# Nanobody variants against Eubacterium ribonuclease H

Target, ribonuclease H from Eubacterium: MMEVSLYIDVSGKRIKPGKASFCYVLEYISPAGNTYTKSEIGCMEASGNRLVLSAVIRALRHLKPGCCVTIYTDLHYLESALMLGWLQEWKTDGWTRSDGKEIKNRDLWEQIEQQTKIHNLQVKYTCKSPYTAWMQNEMKNADLEIGQYKELKGQ

Starting nanobody (VHH), numbered sequentially along the chain: QLQLVESGGGLVQAGGSLRLSCTASGSTYLMGWFRQGPGKEREFVASISSSGLPIVYADSVKGRFTISRDNAKNTLYLQMNSLKSEDTAVYYCAAKVPGRPPSNKLHWGKGTRVTVSS

In silico complex, binder last:
Amino acid sequence: MMEVSLYIDVSGKRIKPGKASFCYVLEYISPAGNTYTKSEIGCMEASGNRLVLSAVIRALRHLKPGCCVTIYTDLHYLESALMLGWLQEWKTDGWTRSDGKEIKNRDLWEQIEQQTKIHNLQVKYTCKSPYTAWMQNEMKNADLEIGQYKELKGQ
Amino acid sequence: QLQLVESGGGLVQAGGSLRLSCTASGSTYLMGWFRQGPGKEREFVASISSSGLPIVYADSVKGRFTISRDNAKNTLYLQMNSLKSEDTAVYYCAAKVPGRPPSNKLHWGKGTRVTVSS
Repeated sequence: MMEVSLYIDVSGKRIKPGKASFCYVLEYISPAGNTYTKSEIGCMEASGNRLVLSAVIRALRHLKPGCCVTIYTDLHYLESALMLGWLQEWKTDGWTRSDGKEIKNRDLWEQIEQQTKIHNLQVKYTCKSPYTAWMQNEMKNADLEIGQYKELKGQ
Repeated sequence: QLQLVESGGGLVQAGGSLRLSCTASGSTYLMGWFRQGPGKEREFVASISSSGLPIVYADSVKGRFTISRDNAKNTLYLQMNSLKSEDTAVYYCAAKVPGRPPSNKLHWGKGTRVTVSS
């Protein structure tokens, strides 16, 4: 089973949708000690929560099936949903909250739930990763419009 | 400039154990061990990130060696068990600092010699 690290950062954490970007770094270290990465920026009109969830989905779709993925983020919403079993409860309850209303971001959570069937996902909360400064700088300088994506070349 | 200082090398009989240490002068993202045996090229042994995962081992040492780190002391460890004559090498500590992925710059220690006698 391949062990993969997924580092995520966003340009803004708005509660209401607005123009903002996400950046991720997927990282794999081989048994020979070689480091392989894939990185991308996406610009979208979204809340901070939707930016992180969209980054997760997009990054995971680049992986071969059967990876063990550790997601590093400062978003407690994602950590709670994946680590406390909320995602599975939402699915079992028909994607509804205790007050009977549909869960927020259901469209994205359904996609993440499908990814949990393909990969073993875990979340580690962190405010700082080895790539935080680099990701923030790349998002600042990317000059993207809503709906545009930019693959960042590794070394 | 990041400095890496290894210690713990020595002579040990086959089947024995040895623990290597490496102290870094500052914070690192990734730390690991490489080794170079007589007449051989330097090869990867193991690595561990600052978060403690992932941990990566070369196939030749998997199950026998354990890598760990103490971030508060900026210290990396390698517990080597069930040592074989083919483990004889100079062991080098290596580290990467936070930056651009993938970081292609490794900082190296001067090495510590391990000799495994029959």

All structures and outcomes here are computed predictions, not measurements, and real binding may differ.

Round 1. Replacing binder Gly99 with Ser gives a variant predicted to bind far worse than the starting design, which remains the incumbent. Gly99 forms a hydrogen bond between its backbone and that of target Pro130, whereas the serine variant cannot be placed reliably on the target. This contact may depend on a loop shape that glycine, having no side chain, adopts most easily.

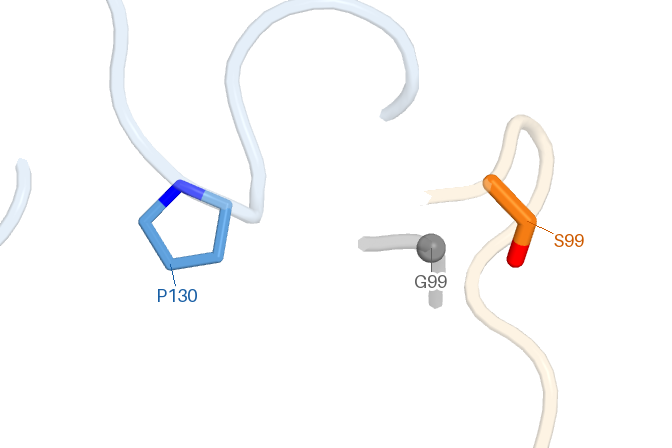
Gly99 to Ser, overlaid on the earlier design's pose near target Pro130, with the old residue in gray, the new in orange and the target in blue. Each close-up shows one of several predicted models, with close polar atoms joined by dashes; some don't hold up in repeat predictions, and the text doesn't count them.

Round 2. Gly99 to Ile is strongly disfavored by the calculation. Again no dependable binding arrangement emerges. Since a small polar side chain and a branched hydrophobic one fare alike, losing glycine probably matters more than the polarity of its replacement.

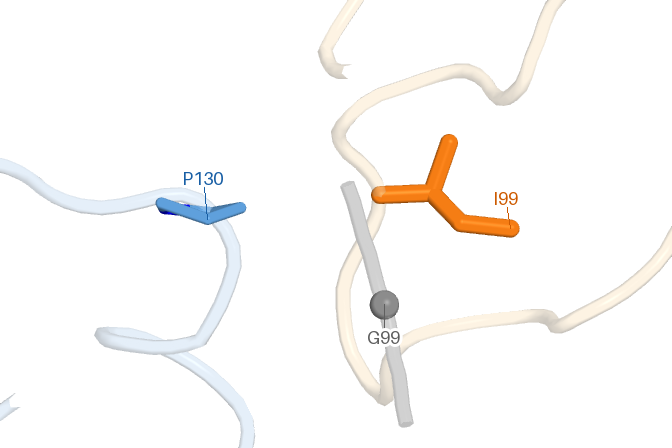
Gly99 to Ile, overlaid on the earlier design's pose beside target Pro130.

Round 3. With Pro101 to Ile, the modelled interaction gets much weaker. The binder's proline rests against target Val25, Thr37, Tyr131 and Trp134, while the variant's placement is uncertain. Isoleucine is also hydrophobic, so this patch seems to need the compact ring or the backbone restraint of proline.

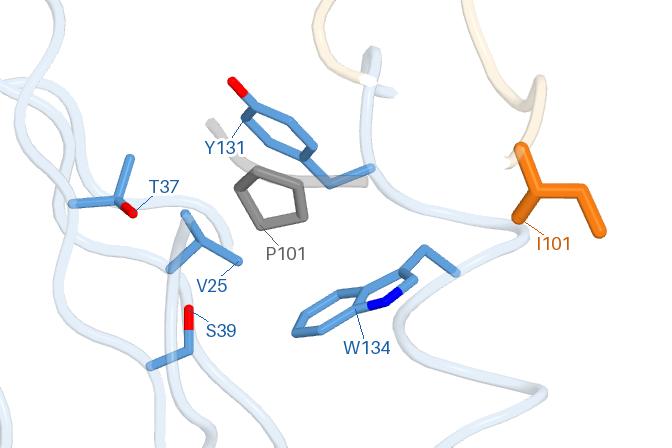
Pro101 to Ile, overlaid on the earlier design's pose among target Val25, Thr37, Ser39, Tyr131 and Trp134.

Round 4. Tyr29 to Lys and Val56 to Gly together make the predicted binding far worse. In the incumbent, binder Tyr29 hydrogen-bonds to target Glu27 and lies against Pro130, and binder Val56 touches target Ile29. The variant has no well-defined position on the target. Both replacements remove packing surface, but their effects cannot be separated.

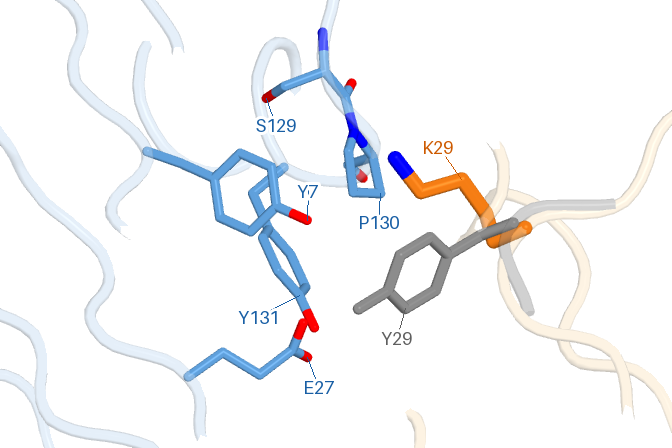
Tyr29 to Lys, overlaid on the earlier design's pose with target Tyr7, Glu27, Ser129, Pro130 and Tyr131.

Round 5. Ser50 to Trp is strongly favored by the calculation, and this variant becomes the incumbent. The serine has no consistent partner. Tryptophan hydrogen-bonds to target Tyr7 and packs against Tyr7, Tyr72, Thr126, Ser129 and Pro130. Binder Tyr29 also gains a hydrogen bond and packing with target Tyr131. The broad indole ring, with its polar NH, appears to fill space that serine leaves empty.

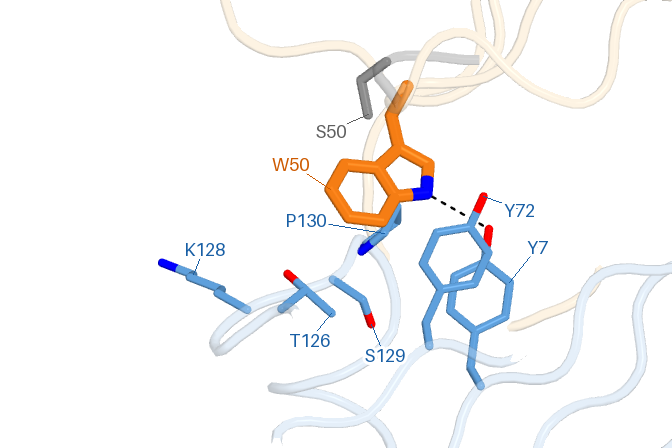
Ser50 to Trp with target Tyr7, Tyr72, Thr126, Lys128, Ser129 and Pro130.

Round 6. Changing Pro54 to Lys weakens the modelled interaction sharply. The proline only grazes target Glu3, Ser5 and Ile29, yet with lysine the complex is no longer predicted with confidence. Such light contacts do not explain the loss; proline may instead be shaping its own loop.

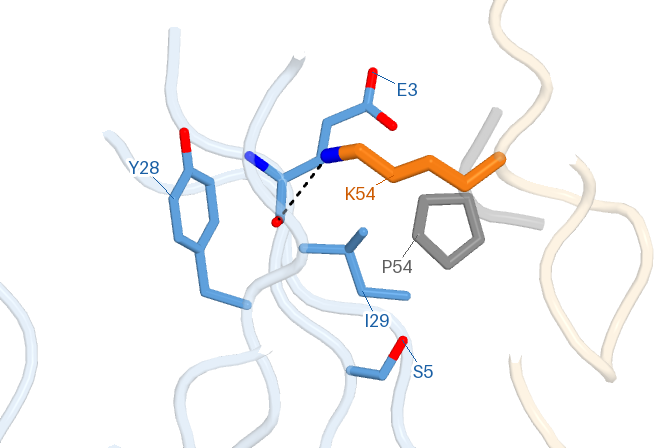
Pro54 to Lys near target Glu3, Ser5, Tyr28 and Ile29.

Round 7. The Pro102 to Gly variant is predicted to bind better, and the replacement is carried forward. Proline's packing against target Thr37 and Gly154 gives way to faint contact with Thr35, Thr37 and Gln155. Its neighbors gain, however: binder Arg100 now meets target Gly154, and binder Pro101 forms a main-chain hydrogen bond with target Gln155. Added flexibility may let the loop settle against the end of the target chain.

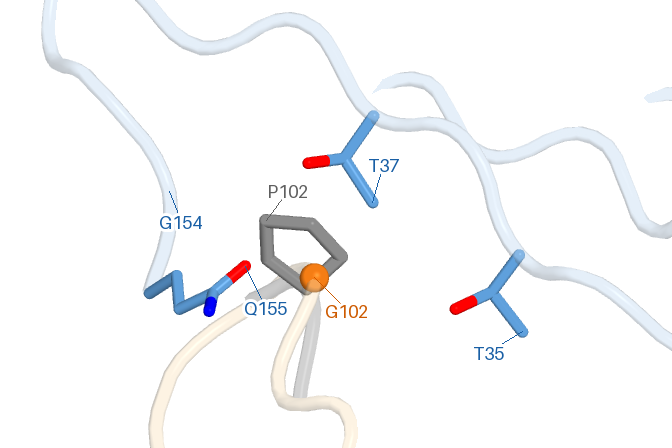
Pro102 to Gly beside target Thr35, Thr37, Gly154 and Gln155.

Round 8. The calculation heavily disfavors Pro54 to Asp. Aspartate adds hydrogen bonds to target Ser5 and Tyr72, and binder Leu53 gains packing with target Lys124, but the backbone bond between binder Gly99 and target Pro130 disappears. The new contacts may come at the price of a shifted fit.

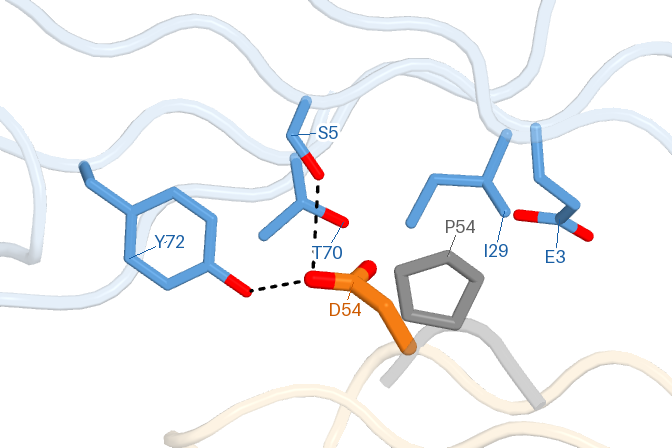
Pro54 to Asp with target Glu3, Ser5, Ile29, Thr70 and Tyr72.

Round 9. With Leu53 to His and Leu106 to Trp, the modelled interaction gets stronger, and both enter the incumbent. Leu53 only brushes target Tyr72 and Lys124, whereas histidine hydrogen-bonds to target Glu3 and, through its backbone, to Tyr72. Binder position 106 goes from no lasting contact to a light touch on target Gly33. A hydrogen-bond donor suits the glutamate, but neither replacement is tested alone, so the gain belongs to the pair.

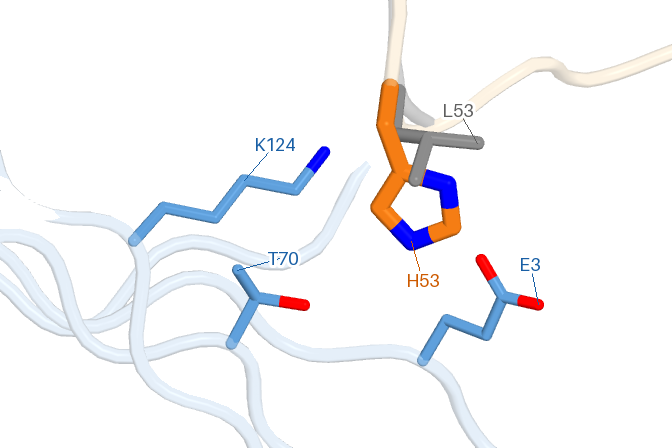
Leu53 to His near target Glu3, Thr70 and Lys124.

Round 10. Pro54 to Tyr is predicted to bind much worse. Tyrosine packs against target Glu3 and Ile29 and hydrogen-bonds to the latter's backbone. Binder His53 picks up contact with target Lys124 but loses its backbone bond to Tyr72. Basic, acidic and aromatic replacements all carry a large penalty here, which supports a structural role for the proline.

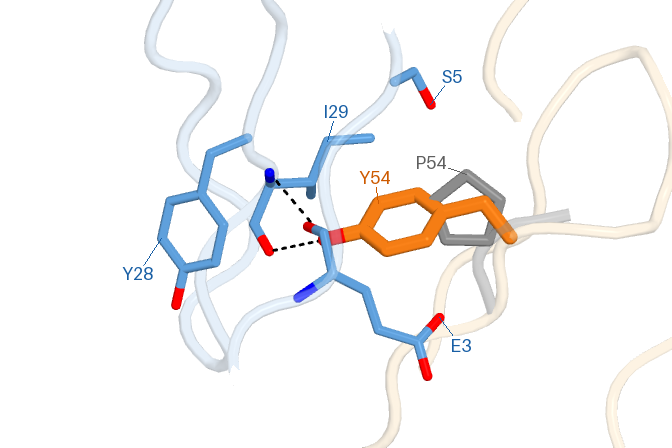
Pro54 to Tyr alongside target Glu3, Ser5, Tyr28 and Ile29.

Round 11. On changing Trp50 to Arg, the modelled interaction becomes far weaker. Arginine keeps none of tryptophan's contacts. Packing is also lost between binder Tyr29 and target Tyr131, and between binder Val56 and target Pro31. A flexible, charged chain seems a poor substitute for a flat ring on this uncharged patch.

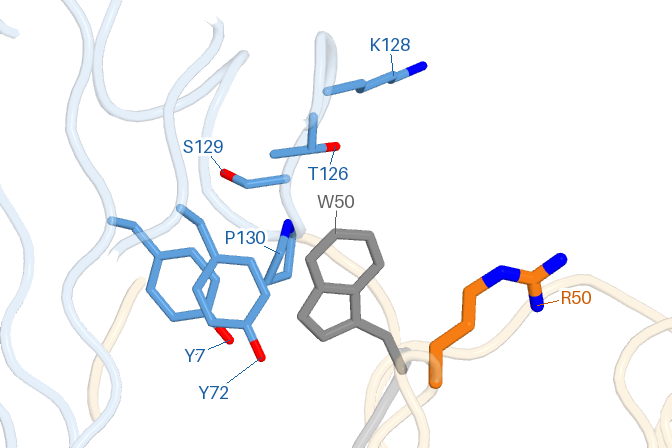
Trp50 to Arg with target Tyr7, Tyr72, Thr126, Lys128, Ser129 and Pro130.

Round 12. Tyr29 to Gly is disfavored by the calculation. The hydrogen bonds and packing with target Glu27 and Tyr131 vanish, leaving marginal contact with Pro130. Binder Trp50 loses its bond to target Tyr7 and its contact with Thr126. New packing of Trp50 against target Lys128, and of binder Pro54 against target Glu3, does not compensate. The tyrosine may therefore help seat the tryptophan as well as making contacts of its own.

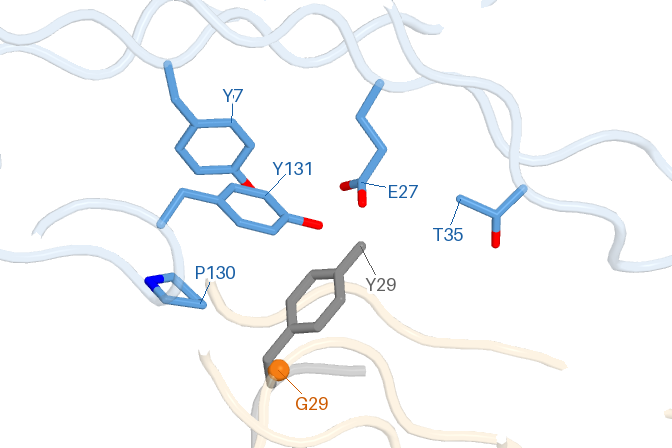
Tyr29 to Gly among target Tyr7, Glu27, Thr35, Pro130 and Tyr131.

Round 13. Predicted binding is far worse after Ser51 to Gly. Serine both hydrogen-bonds to and rests against target Tyr72, while glycine merely skims target Lys124. A new bond from binder Ser103 to target Gln155 does not make up the difference. The lost hydroxyl is a likely cause, though a looser backbone could contribute.

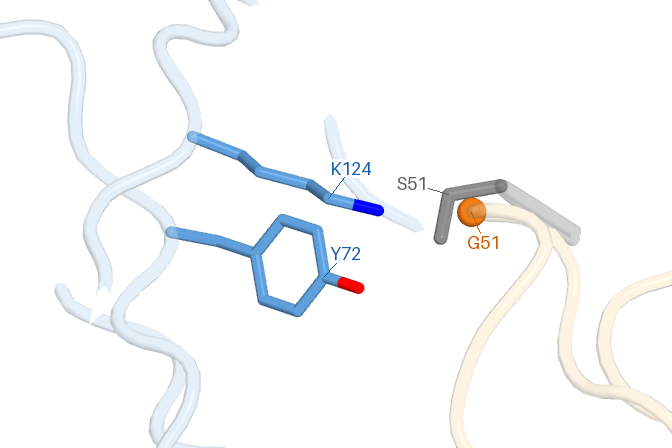
Ser51 to Gly beside target Tyr72 and Lys124.

Round 14. Combining Tyr29 to Met with Trp50 to Phe greatly weakens the modelled interaction. Methionine retains packing with target Pro130 but gives up Glu27 and Tyr131, and phenylalanine finds no stable contact. Binder Gly99 also loses its bond to target Pro130. The penalty cannot be assigned to either replacement, but hydrophobic character alone appears insufficient for this pair of positions.

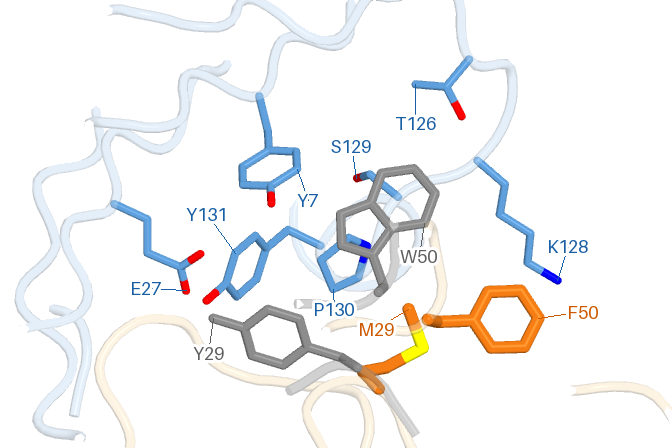
Tyr29 to Met and Trp50 to Phe with target Tyr7, Glu27, Thr126, Lys128, Ser129, Pro130 and Tyr131.

Round 15. The Gly99 to Met variant is predicted to bind worse. Methionine makes glancing contact with target Trp134, and the backbone bond to Pro130 is lost, again suggesting a need for glycine's geometry. The penalty is milder than with serine or isoleucine, but the incumbent has changed since then, so the side chains cannot be compared directly.

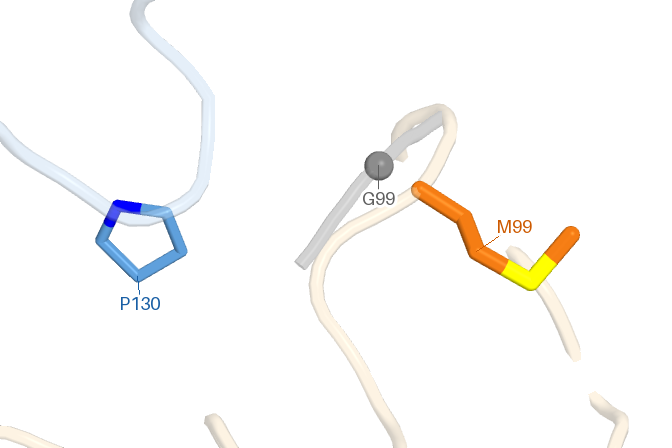
Gly99 to Met next to target Pro130.

Round 16. Returning Trp50 to Ser makes the modelled interaction weaker. Position 50 disengages from the target. Binder Tyr29 trades its contacts with target Tyr131 for a hydrogen bond to Tyr7, and binder Val56 loses target Pro31. This agrees with round 5 and suggests that the binder's Tyr29 and Trp50 position each other.

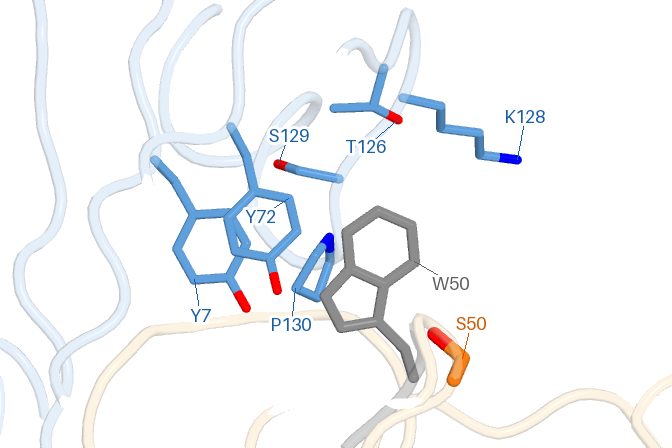
Trp50 to Ser with target Tyr7, Tyr72, Thr126, Lys128, Ser129 and Pro130.

Round 17. Asn104 to Glu leaves predicted binding about the same, so the incumbent keeps asparagine. Asn104 has no persistent contact in the incumbent, whereas glutamate hydrogen-bonds to and packs against target Tyr131. Meanwhile binder Gly99 and Pro101 lose their backbone bonds to target Pro130 and Gln155, and binder Val56 leaves target Pro31. The gains and losses plausibly cancel.

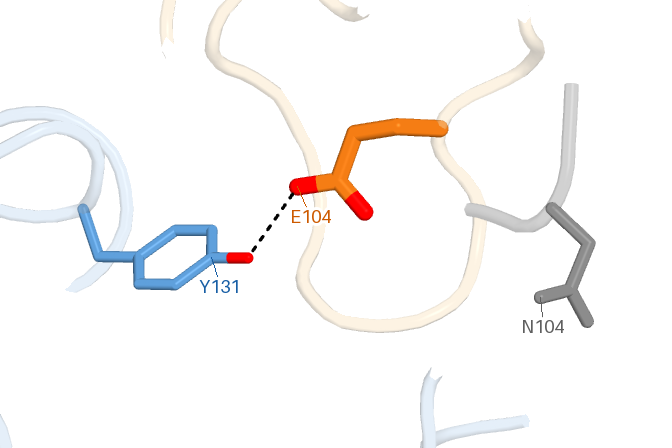
Asn104 to Glu beside target Tyr131, with the earlier binder overlaid on the new pose.

The best design overall is the incumbent from round 9, carrying Ser50 to Trp, Leu53 to His, Pro102 to Gly and Leu106 to Trp. It is predicted to bind far better than the start, with a confidently modelled interface.

Final sequence: QLQLVESGGGLVQAGGSLRLSCTASGSTYLMGWFRQGPGKEREFVASISWSGHPIVYADSVKGRFTISRDNAKNTLYLQMNSLKSEDTAVYYCAAKVPGRPGSNKWHWGKGTRVTVSS

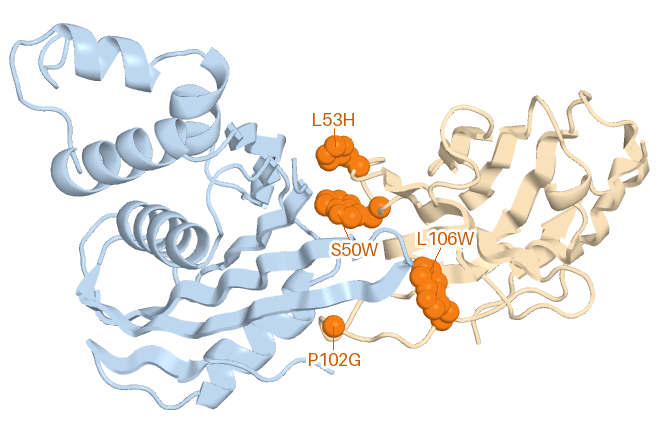
The whole final complex, with the target in pale blue, the binder in pale orange and side chains that differ from the start as orange spheres.

For this target, the predictions favor aromatic side chains that can also hydrogen-bond at binder positions 29 and 50: tyrosine facing target Glu27, Pro130 and Tyr131, and tryptophan covering the patch around target Tyr7, Tyr72 and Pro130. Next to them, binder Ser51 offers a small hydroxyl-bearing side chain to target Tyr72. Binder His53, which reaches target Glu3, is favored in combination with Trp106.

In the binder's loops, the calculation prefers proline at 54, glycine at 99 for the backbone bond to target Pro130, proline at 101 against the target's helical Tyr131 and Trp134, and glycine over proline at 102. Binder Leu30, Phe44 and Val56 supply hydrophobic packing along target Ile29 to Gly33, and binder Lys96, Pro98 and Arg100 add further contacts, though none of these is varied on its own.

The predictions argue against adding a side chain at 99, replacing Pro54 or Pro101, stripping the hydroxyl from 51, or giving up the polar aromatic rings at 29 and 50. They also caution against judging a replacement by its own new hydrogen bonds, which bring no computed gain at 54 or 104, where backbone bonds elsewhere are lost in the exchange.